# A helical minibinder against a Bacteroidota sigma-70 factor

The starting design was a 67-residue minibinder that laid helices 1 and 3 against a largely helical surface of its target, an RNA polymerase sigma-70 factor from Bacteroidota.

Target sequence: MSYPSDAELLDLLKKDGRRAFDTIYRKYWEQLYLYAFRMSADRELAQNIIQDVFVGLWHKLDHLEITALDTYLFQAVKYQVFKHYRNQKFSREVLESQFEEFVVENPISAADSELSQSIFTFINQLPEKRKEIFLMNKLHDLSIEQIAVEMKISKQTVKNQLTSALKQLRLDLNDLMLLLLGLFFW

Starting design: MKESEEKLKEMFKVFNVLFRILGPDLDYETKRKFHEILIDAEYSGDAFTFLQFFDGFFDYLEKKIEE

Predicted starting complex, target first:
């Protein structure tokens, strides 16, 4: 409760960037760390990500174009997590862990269902480029524009790949749903 | 009859996973509407309403990408 508001910190950044940086670090480092840890499940990686986020902020003190400080910082953490996993091979273990986290927070758990394993199987059956684009968008929360820049392809190509991924998943899941209901066995 | 109820329960599990994977990009009001429809379908046990909800959800997602 002793920290200035984000608006006050943004004003201080314009006047005295080094003083503002120290205050921003103290205000945000624990929140960002816990966020990075929740996304990575790796304490050492989360610490390194936070260091990289604040090093990046330090280097940008002379180019102050931040309009919403908390949004900037949390998005920077998301981006660092994405870069880390992009540079490593996606393993089945990583994919299951990240999607399992989404499911476990819901009262209807998919952890005890062979059916939820089918969802991960369908996602893994996507062609590699389509799967990568799908996961960037749905798991790492990258926009179509951000994906287009990152993969060096057009926005339209990204849209086409995402649409194709949804259509492929829809067909697979529709067949699964009809089988479960037994609608065609009477 | 118990077998049909168990299958419907499994369908709700599948959809909750899908909604968590595909739904975060939806605005709050749209997310709430789909969640309310899902809850209603679960209590009614009506498989046909559930399939219509499933189709509507994917139709919305595909249109959203084109925007």
């Amino acid at each position: 409760m002793s920290y200035p508001s984000d608006a006050e910190l943004l004003d201080l950044l314009k006047k005295d960037g080094r003083r503002a940086f120290d205050t921003i670090y103290r205000k945000y480092w624990e929140q960002l760390y816990l966020y990075a840890f929740r996304m990575s499940a790796d304490r050492e990686l989360a610490q390194n990500i936070i260091q990289d986020v604040f090093v990046g902020l330090w280097h940008k003190l002379d180019h102050l174009e931040i309009t919403a400080l908390d949004t900037y910082l949390f998005q920077a953490v998301k981006y660092q997590v994405f870069k880390h996993y992009r540079n490593q091979k996606f393993s089945r273990e990583v994919l299951e862990s990240q999607f399992e986290e989404f499911v476990v927070e819901n009262p209807i758990s998919a952890a005890d269902s062979e059916l939820s394993q089918s969802i991960f199987t369908f996602i893994n059956q996507l062609p590699e480029k389509r799967k990568e684009i799908f996961l960037m968008n749905k798991l790492h929360d990258l926009s179509i524009e951000q994906i287009a820049v990152e993969m060096k392809i057009s926005k339209q190509t990204v849209k086409n790949q995402l649409t194709s991924a949804l259509k492929q998943l829809r067909l697979d899941l529709n067949d699964l749903m009809l089988l479960l209901l037994g609608l065609f066995f009477w | 009859m118990k077998e049909s109820e168990e299958k419907l329960k499994e369908m709700f599990k599948v959809f909750n996973v899908l909604f968590r994977i595909l739904g975060p990009d939806l605005d709050y009001e749209t997310k709430r509407k789909f969640h309310e429809i899902l809850i209603d379908a679960e209590y009614s046990g009506d498989a046909f309403t559930f399939l219509q909800f499933f189709d509507g959800f994917f139709d919305y997602l595909e249109k959203k990408i084109e925007e």

On binder helix 1, M11, V14 and L18 covered a hydrophobic patch formed by target L115, I119, L173, M177, L180 and L181, while binder L22 reached target F134, K138 and L166. Helix 3 surrounded target R170 with two aromatic rings, F54 and F58, and three acids, D55, D59 and E62.

Every structure and binding outcome here was computed, and nothing was measured. Each round changed the baseline, meaning the best design so far, and was compared with it.

## Helix 3 around target R170

Round 1 tried F58Y, and predicted binding was far weaker. Binder F58 had rested against target R170 and L173, but the variant could not be placed reliably on the target. Tyrosine adds only a hydroxyl, so the site may have lacked room or a hydrogen-bond partner for it.

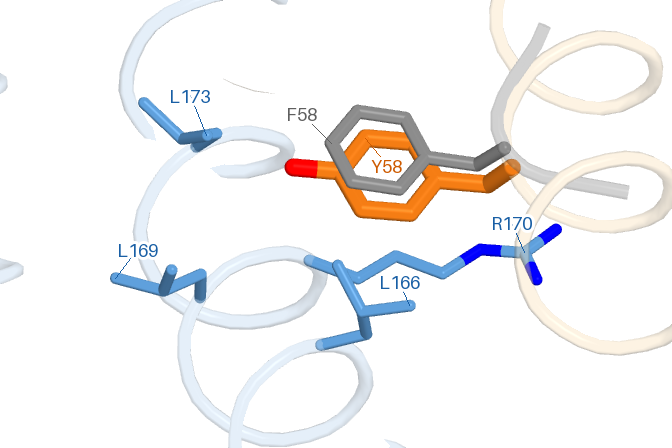
F58Y near target R170 and L173, with the old side chain gray, the new one orange and target residues blue. The close-ups each come from a single predicted structure, whose polar contacts are dashed; the text counts only contacts that most of the models share.

In round 2, E62K also scored far below the starting design. Binder E62 had formed a salt bridge with target R170 and touched L166 and K167. With lysine, no dependable binding arrangement emerged, plausibly because a positive charge now faced two basic target residues.

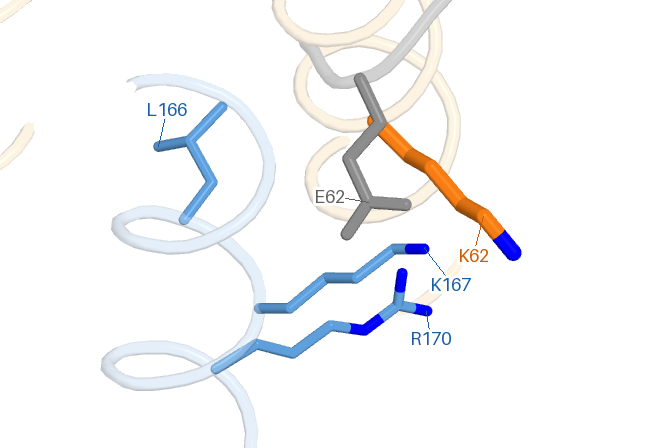
E62K laid onto the earlier design's pose, beside target L166, K167 and R170.

## The middle of helix 1

Round 3 introduced V14F, which was predicted to be helpful and became the baseline. Valine had touched target L115, I119 and M177. Phenylalanine kept L115 and I119 and reached L173 and L176 in place of M177, suggesting that the larger side chain filled the hydrophobic patch better. Binder L22 also gained a backbone hydrogen bond with target K138, and binder L51 took over from F50 against target M177.

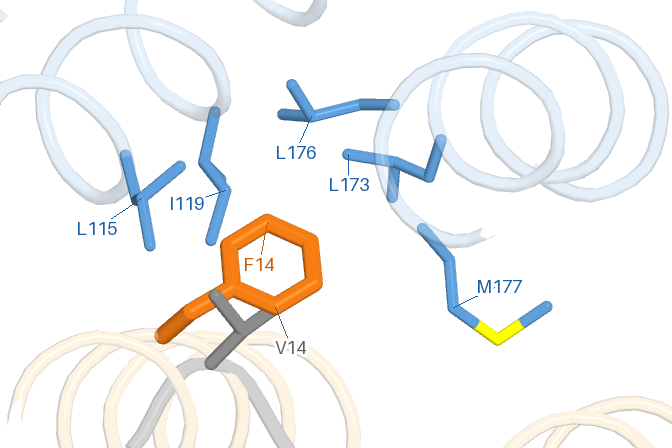
V14F among target L115, I119, L173, L176 and M177.

## Helices 3 and 2

F58D/L61F, in round 4, made a far poorer predicted binder. Binder F58 had lain against target R170, and binder L61 against target L166, whereas the variant had no trustworthy placement. An acid near the arginine apparently could not substitute for the ring, although the added bulk at position 61 could also have been responsible.

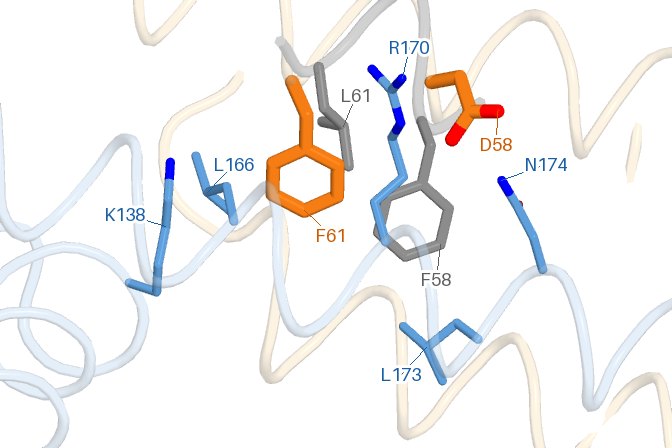
F58D/L61F with target L166, R170, L173 and nearby residues.

Round 5 tested I39L on helix 2. It scored level with the baseline and was not kept. Neither side chain made lasting contact with the target, which fitted the neutral result, and a new contact between binder P24 and target F102 brought no evident benefit.

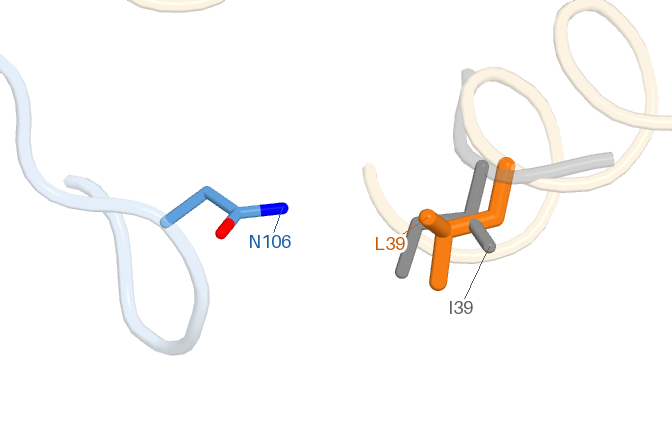
I39L and target N106, with the old binder laid onto the new pose.

## The N-terminal loop

With E3L in round 6, predicted binding was stronger, and the replacement joined V14F in the baseline. The glutamate had no steady partner, while leucine met target L181 at one end of the hydrophobic patch. The binder also shifted: its M1, K7 and F14 gained target L183, L181 and M177, respectively, and its F14, V17 and L22 lost target I119, A110 and L166. The benefit may have come from this broader resettling as well as from the new nonpolar contact.

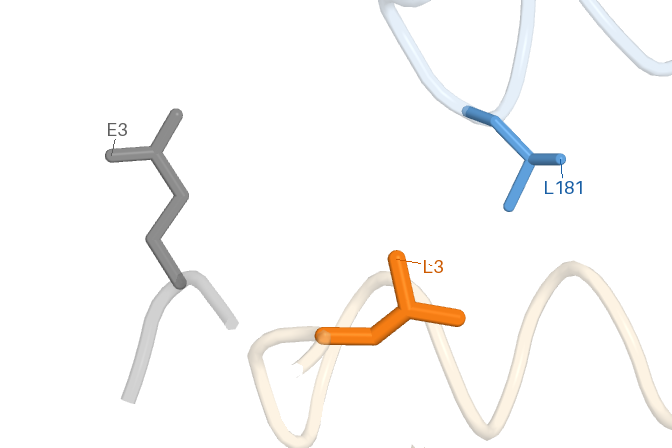
E3L beside target L181, with the old binder laid onto the new pose.

## Late helix 1 and helix 2

Round 7 tried L22A, which was predicted to be harmful. Binder L22 had touched target F134 and made a backbone hydrogen bond with K138. Alanine held no steady contact, probably because it was too short to reach, and binder I21 also parted from target I119.

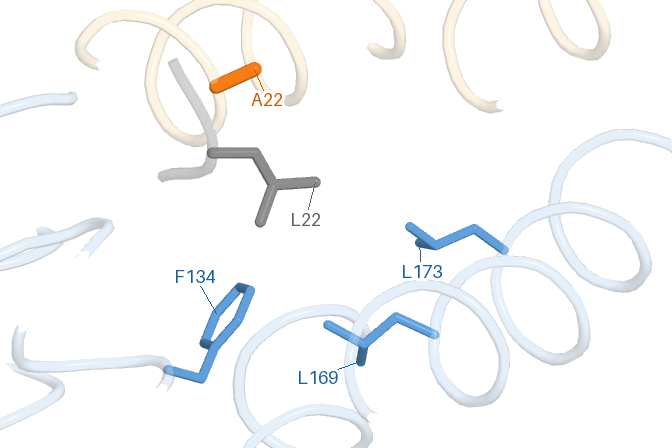
L22A with target F134, L169 and L173.

L18N scored below the baseline in round 8. Leucine had sat against target L173, whereas asparagine only grazed I119 and L173. A polar amide was probably a poor match for these hydrocarbon side chains, which could offer it no hydrogen bonds.

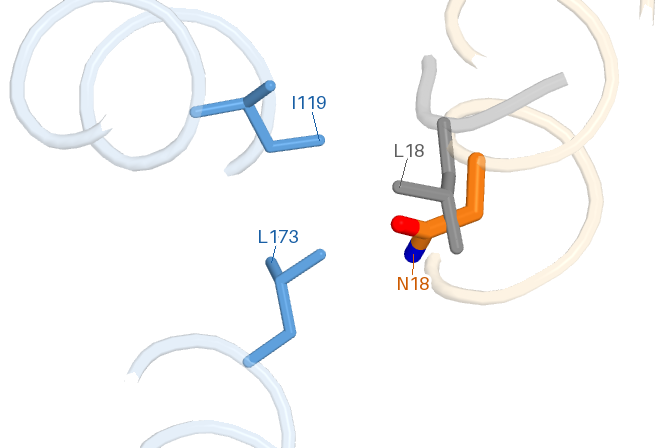
L18N beside target I119 and L173.

In round 9, H35R was predicted to be harmless but no improvement, and it was not carried forward. Neither histidine nor arginine engaged the target steadily from this helix 2 position, so the added charge seemed to have no partner there.

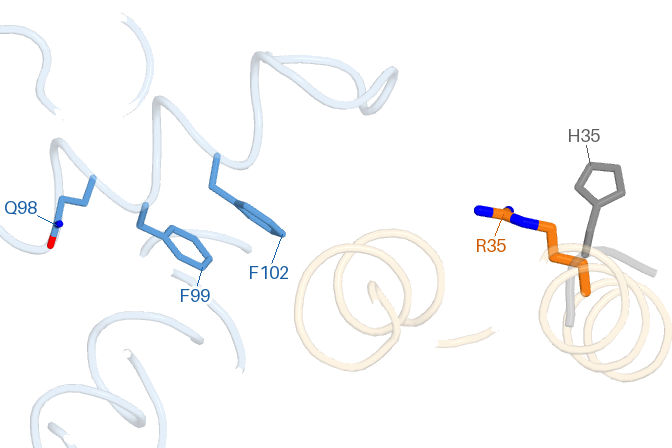
H35R with target Q98, F99 and F102.

## Helix 1 around target L115 and I119

Round 10 combined M11F/F12S and gave a better predicted binder, so both replacements entered the baseline. Binder F11 retained methionine's contacts with target M177, L180 and L181 and added L115. Position 12 had no steady target contact before or after. Binder F14 regained target I119 and formed a backbone hydrogen bond with S116, and binder V17 met target F120. Meanwhile, binder L3 and K7 left target L181, and binder M1 left target L183. A ring spanning two target helices was a plausible source of the gain, but neither replacement was tested alone.

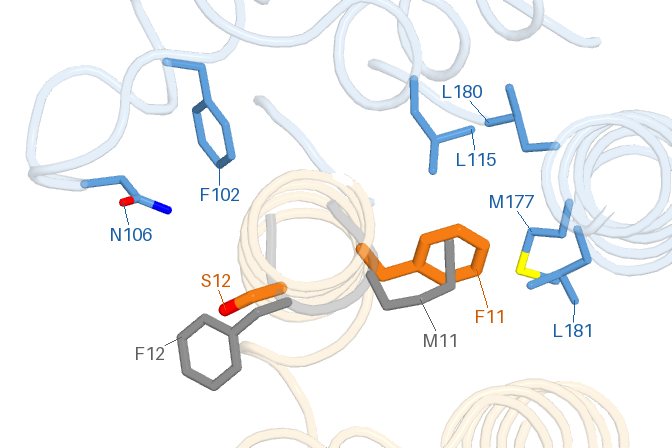
M11F/F12S with target residues including L115, M177, L180 and L181.

E10F followed in round 11, and predicted binding weakened. Binder E10 had leaned on target L115 and hydrogen-bonded to its backbone. Phenylalanine touched L115 and L180 but could not make that bond. Binder F11 lost target L115, and the hydrogen bonds from binder K7 and F14 to target L180 and S116 disappeared. Extra hydrophobic surface apparently did not repay these losses.

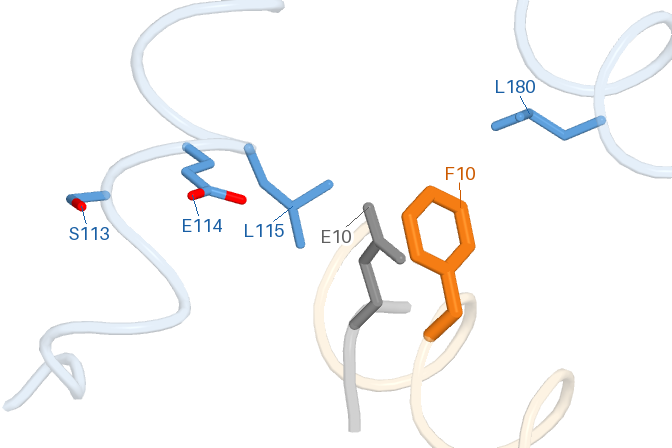
E10F near target S113, E114, L115 and L180.

Round 12 made the pair F14H/I21D, which scored far below the baseline. In a shifted pose, histidine touched target L115 and L180, giving up phenylalanine's contacts with S116, I119, L173 and M177. Binder I21 had rested on target F120, while aspartate only brushed Y35, S116 and I119. Binder V17 lost target I119 and F120 as well. Both replacements made a hydrophobic face more polar, and their effects could not be separated.

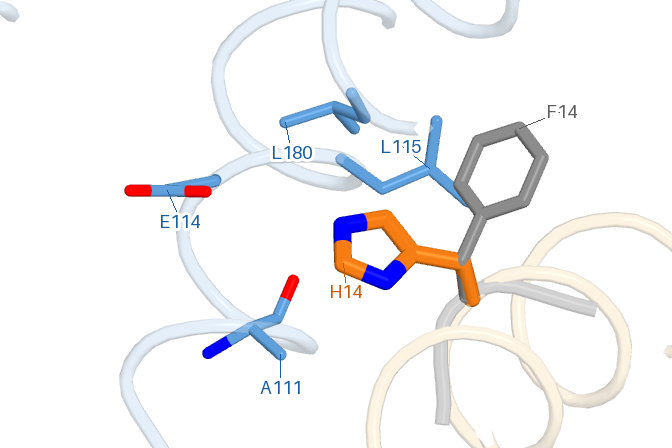
F14H near target L115 and L180, with the old binder laid onto the new pose.

L18E, in round 13, was predicted to be very harmful. In this baseline, leucine touched target I119. Glutamate met L173 instead, and the binder moved, breaking its hydrogen bonds with target L180 and S116. Together with L18N, this suggested that position 18 needed a nonpolar side chain, and that a charge cost more there than a neutral amide.

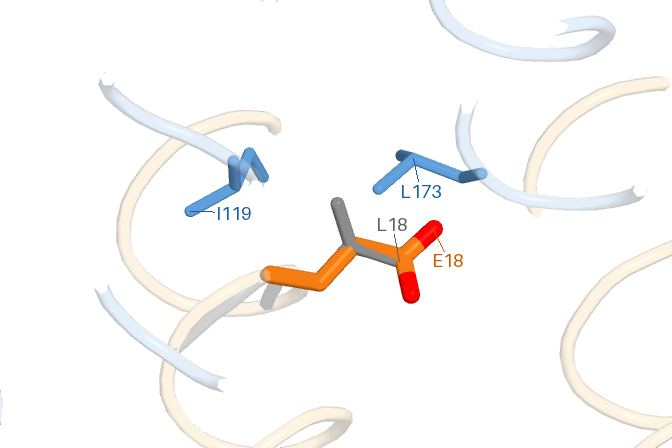
L18E beside target I119 and L173, with the old binder laid onto the new pose.

## The patch around target F134

Round 14 tested L22F and produced a poorer predicted binder. Leucine had contacted target F134, K138 and L166, and phenylalanine exchanged K138 for L169. Binder D25 even gained a salt bridge with target K138, so the contacts alone did not explain the result. The rigid ring may have fitted less comfortably.

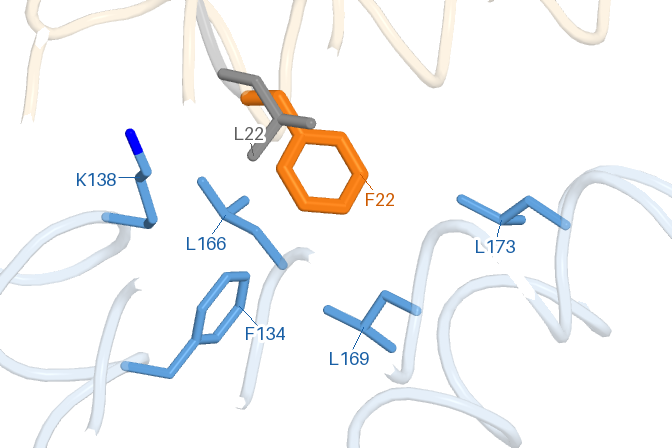
L22F among target F134, K138, L166, L169 and L173.

Predicted binding was also weaker with L22E in round 15. Glutamate lost target F134 and L166 and only skimmed K138, forming no salt bridge. New contacts from binder P24 to target N137 and D141 did not appear to compensate. With smaller, larger and charged residues all scoring lower, the site seemed to prefer both the size and the nonpolar character of leucine.

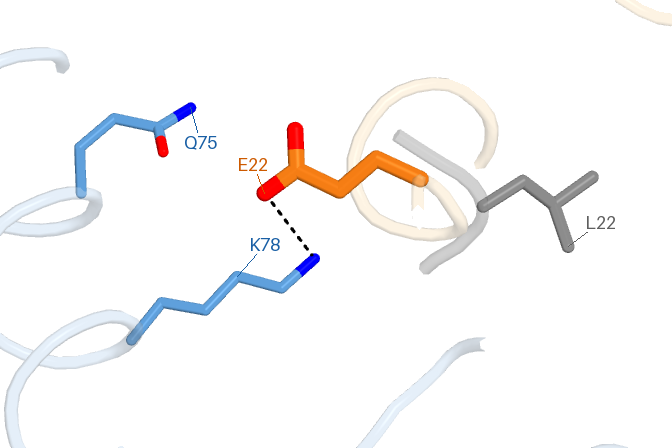
L22E with target Q75 and K78, the old binder laid onto the new pose.

## The edges near target L181 and N174

In round 16, M1E scored below the baseline. Binder M1 had lain against target L181, and glutamate found no lasting partner. Binder F11, F14 and L22 also lost their links to target L115, S116 and K138, respectively. The terminal methionine may have helped seat helix 1 through a nonpolar contact that an acid could not supply.

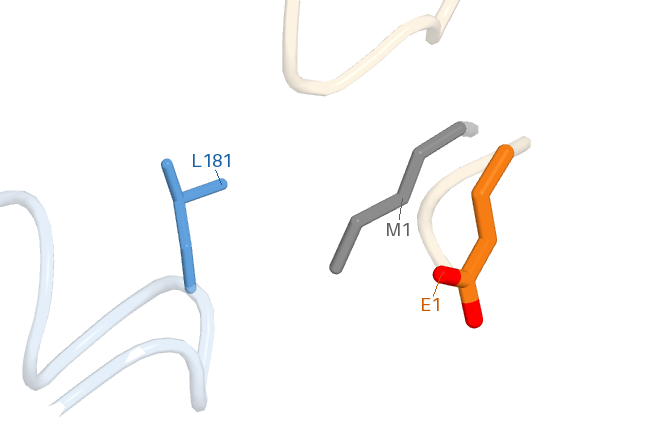
M1E beside target L181.

Round 17 tried D55Q, which left predicted binding about unchanged and was not kept. On helix 3, glutamine preserved the backbone hydrogen bond with target R170 and traded aspartate's salt bridge for hydrogen bonds to R170 and N174. The exchange may have been even because binder D59 and E62 still offered the arginine negative charge.

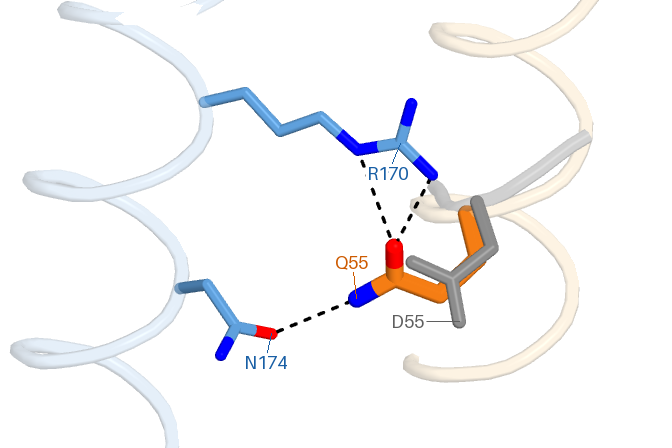
D55Q with target R170 and N174.

## The whole interface

The best design was the baseline set in round 10, carrying E3L/M11F/F12S/V14F. It was a far better predicted binder than the starting design, and its interface was modelled with confidence.

Final design: MKLSEEKLKEFSKFFNVLFRILGPDLDYETKRKFHEILIDAEYSGDAFTFLQFFDGFFDYLEKKIEE

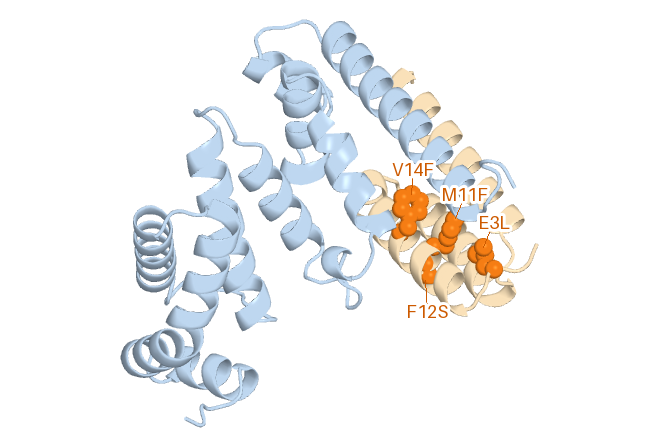
The final complex, with the target pale blue, the binder pale orange and side chains that differ from the start as orange spheres.

The predictions favored a hydrophobic face on helix 1, with side chains sized to each site. Phenylalanine suited binder position 14, against target L115, I119, L173 and M177. It probably also suited position 11, although that replacement came only with F12S. Leucine was preferred at positions 18 and 22, facing target I119 and the F134 patch. Nonpolar residues at binder positions 1 and 3 scored above glutamate, even though L3 had no steady target contact in the final design. Position 10 did better with a glutamate that could hydrogen-bond to the target backbone than with another ring.

On helix 3, the predictions favored keeping binder F58 and the acidic E62 around target R170, while position 55 accepted a neutral hydrogen-bonding residue. The helix 2 replacements made no appreciable difference. The changes to avoid were polar or charged residues on the hydrophobic face of helix 1, a smaller or bulkier side chain at position 22, a hydroxyl on the ring at position 58, and a positive charge at position 62.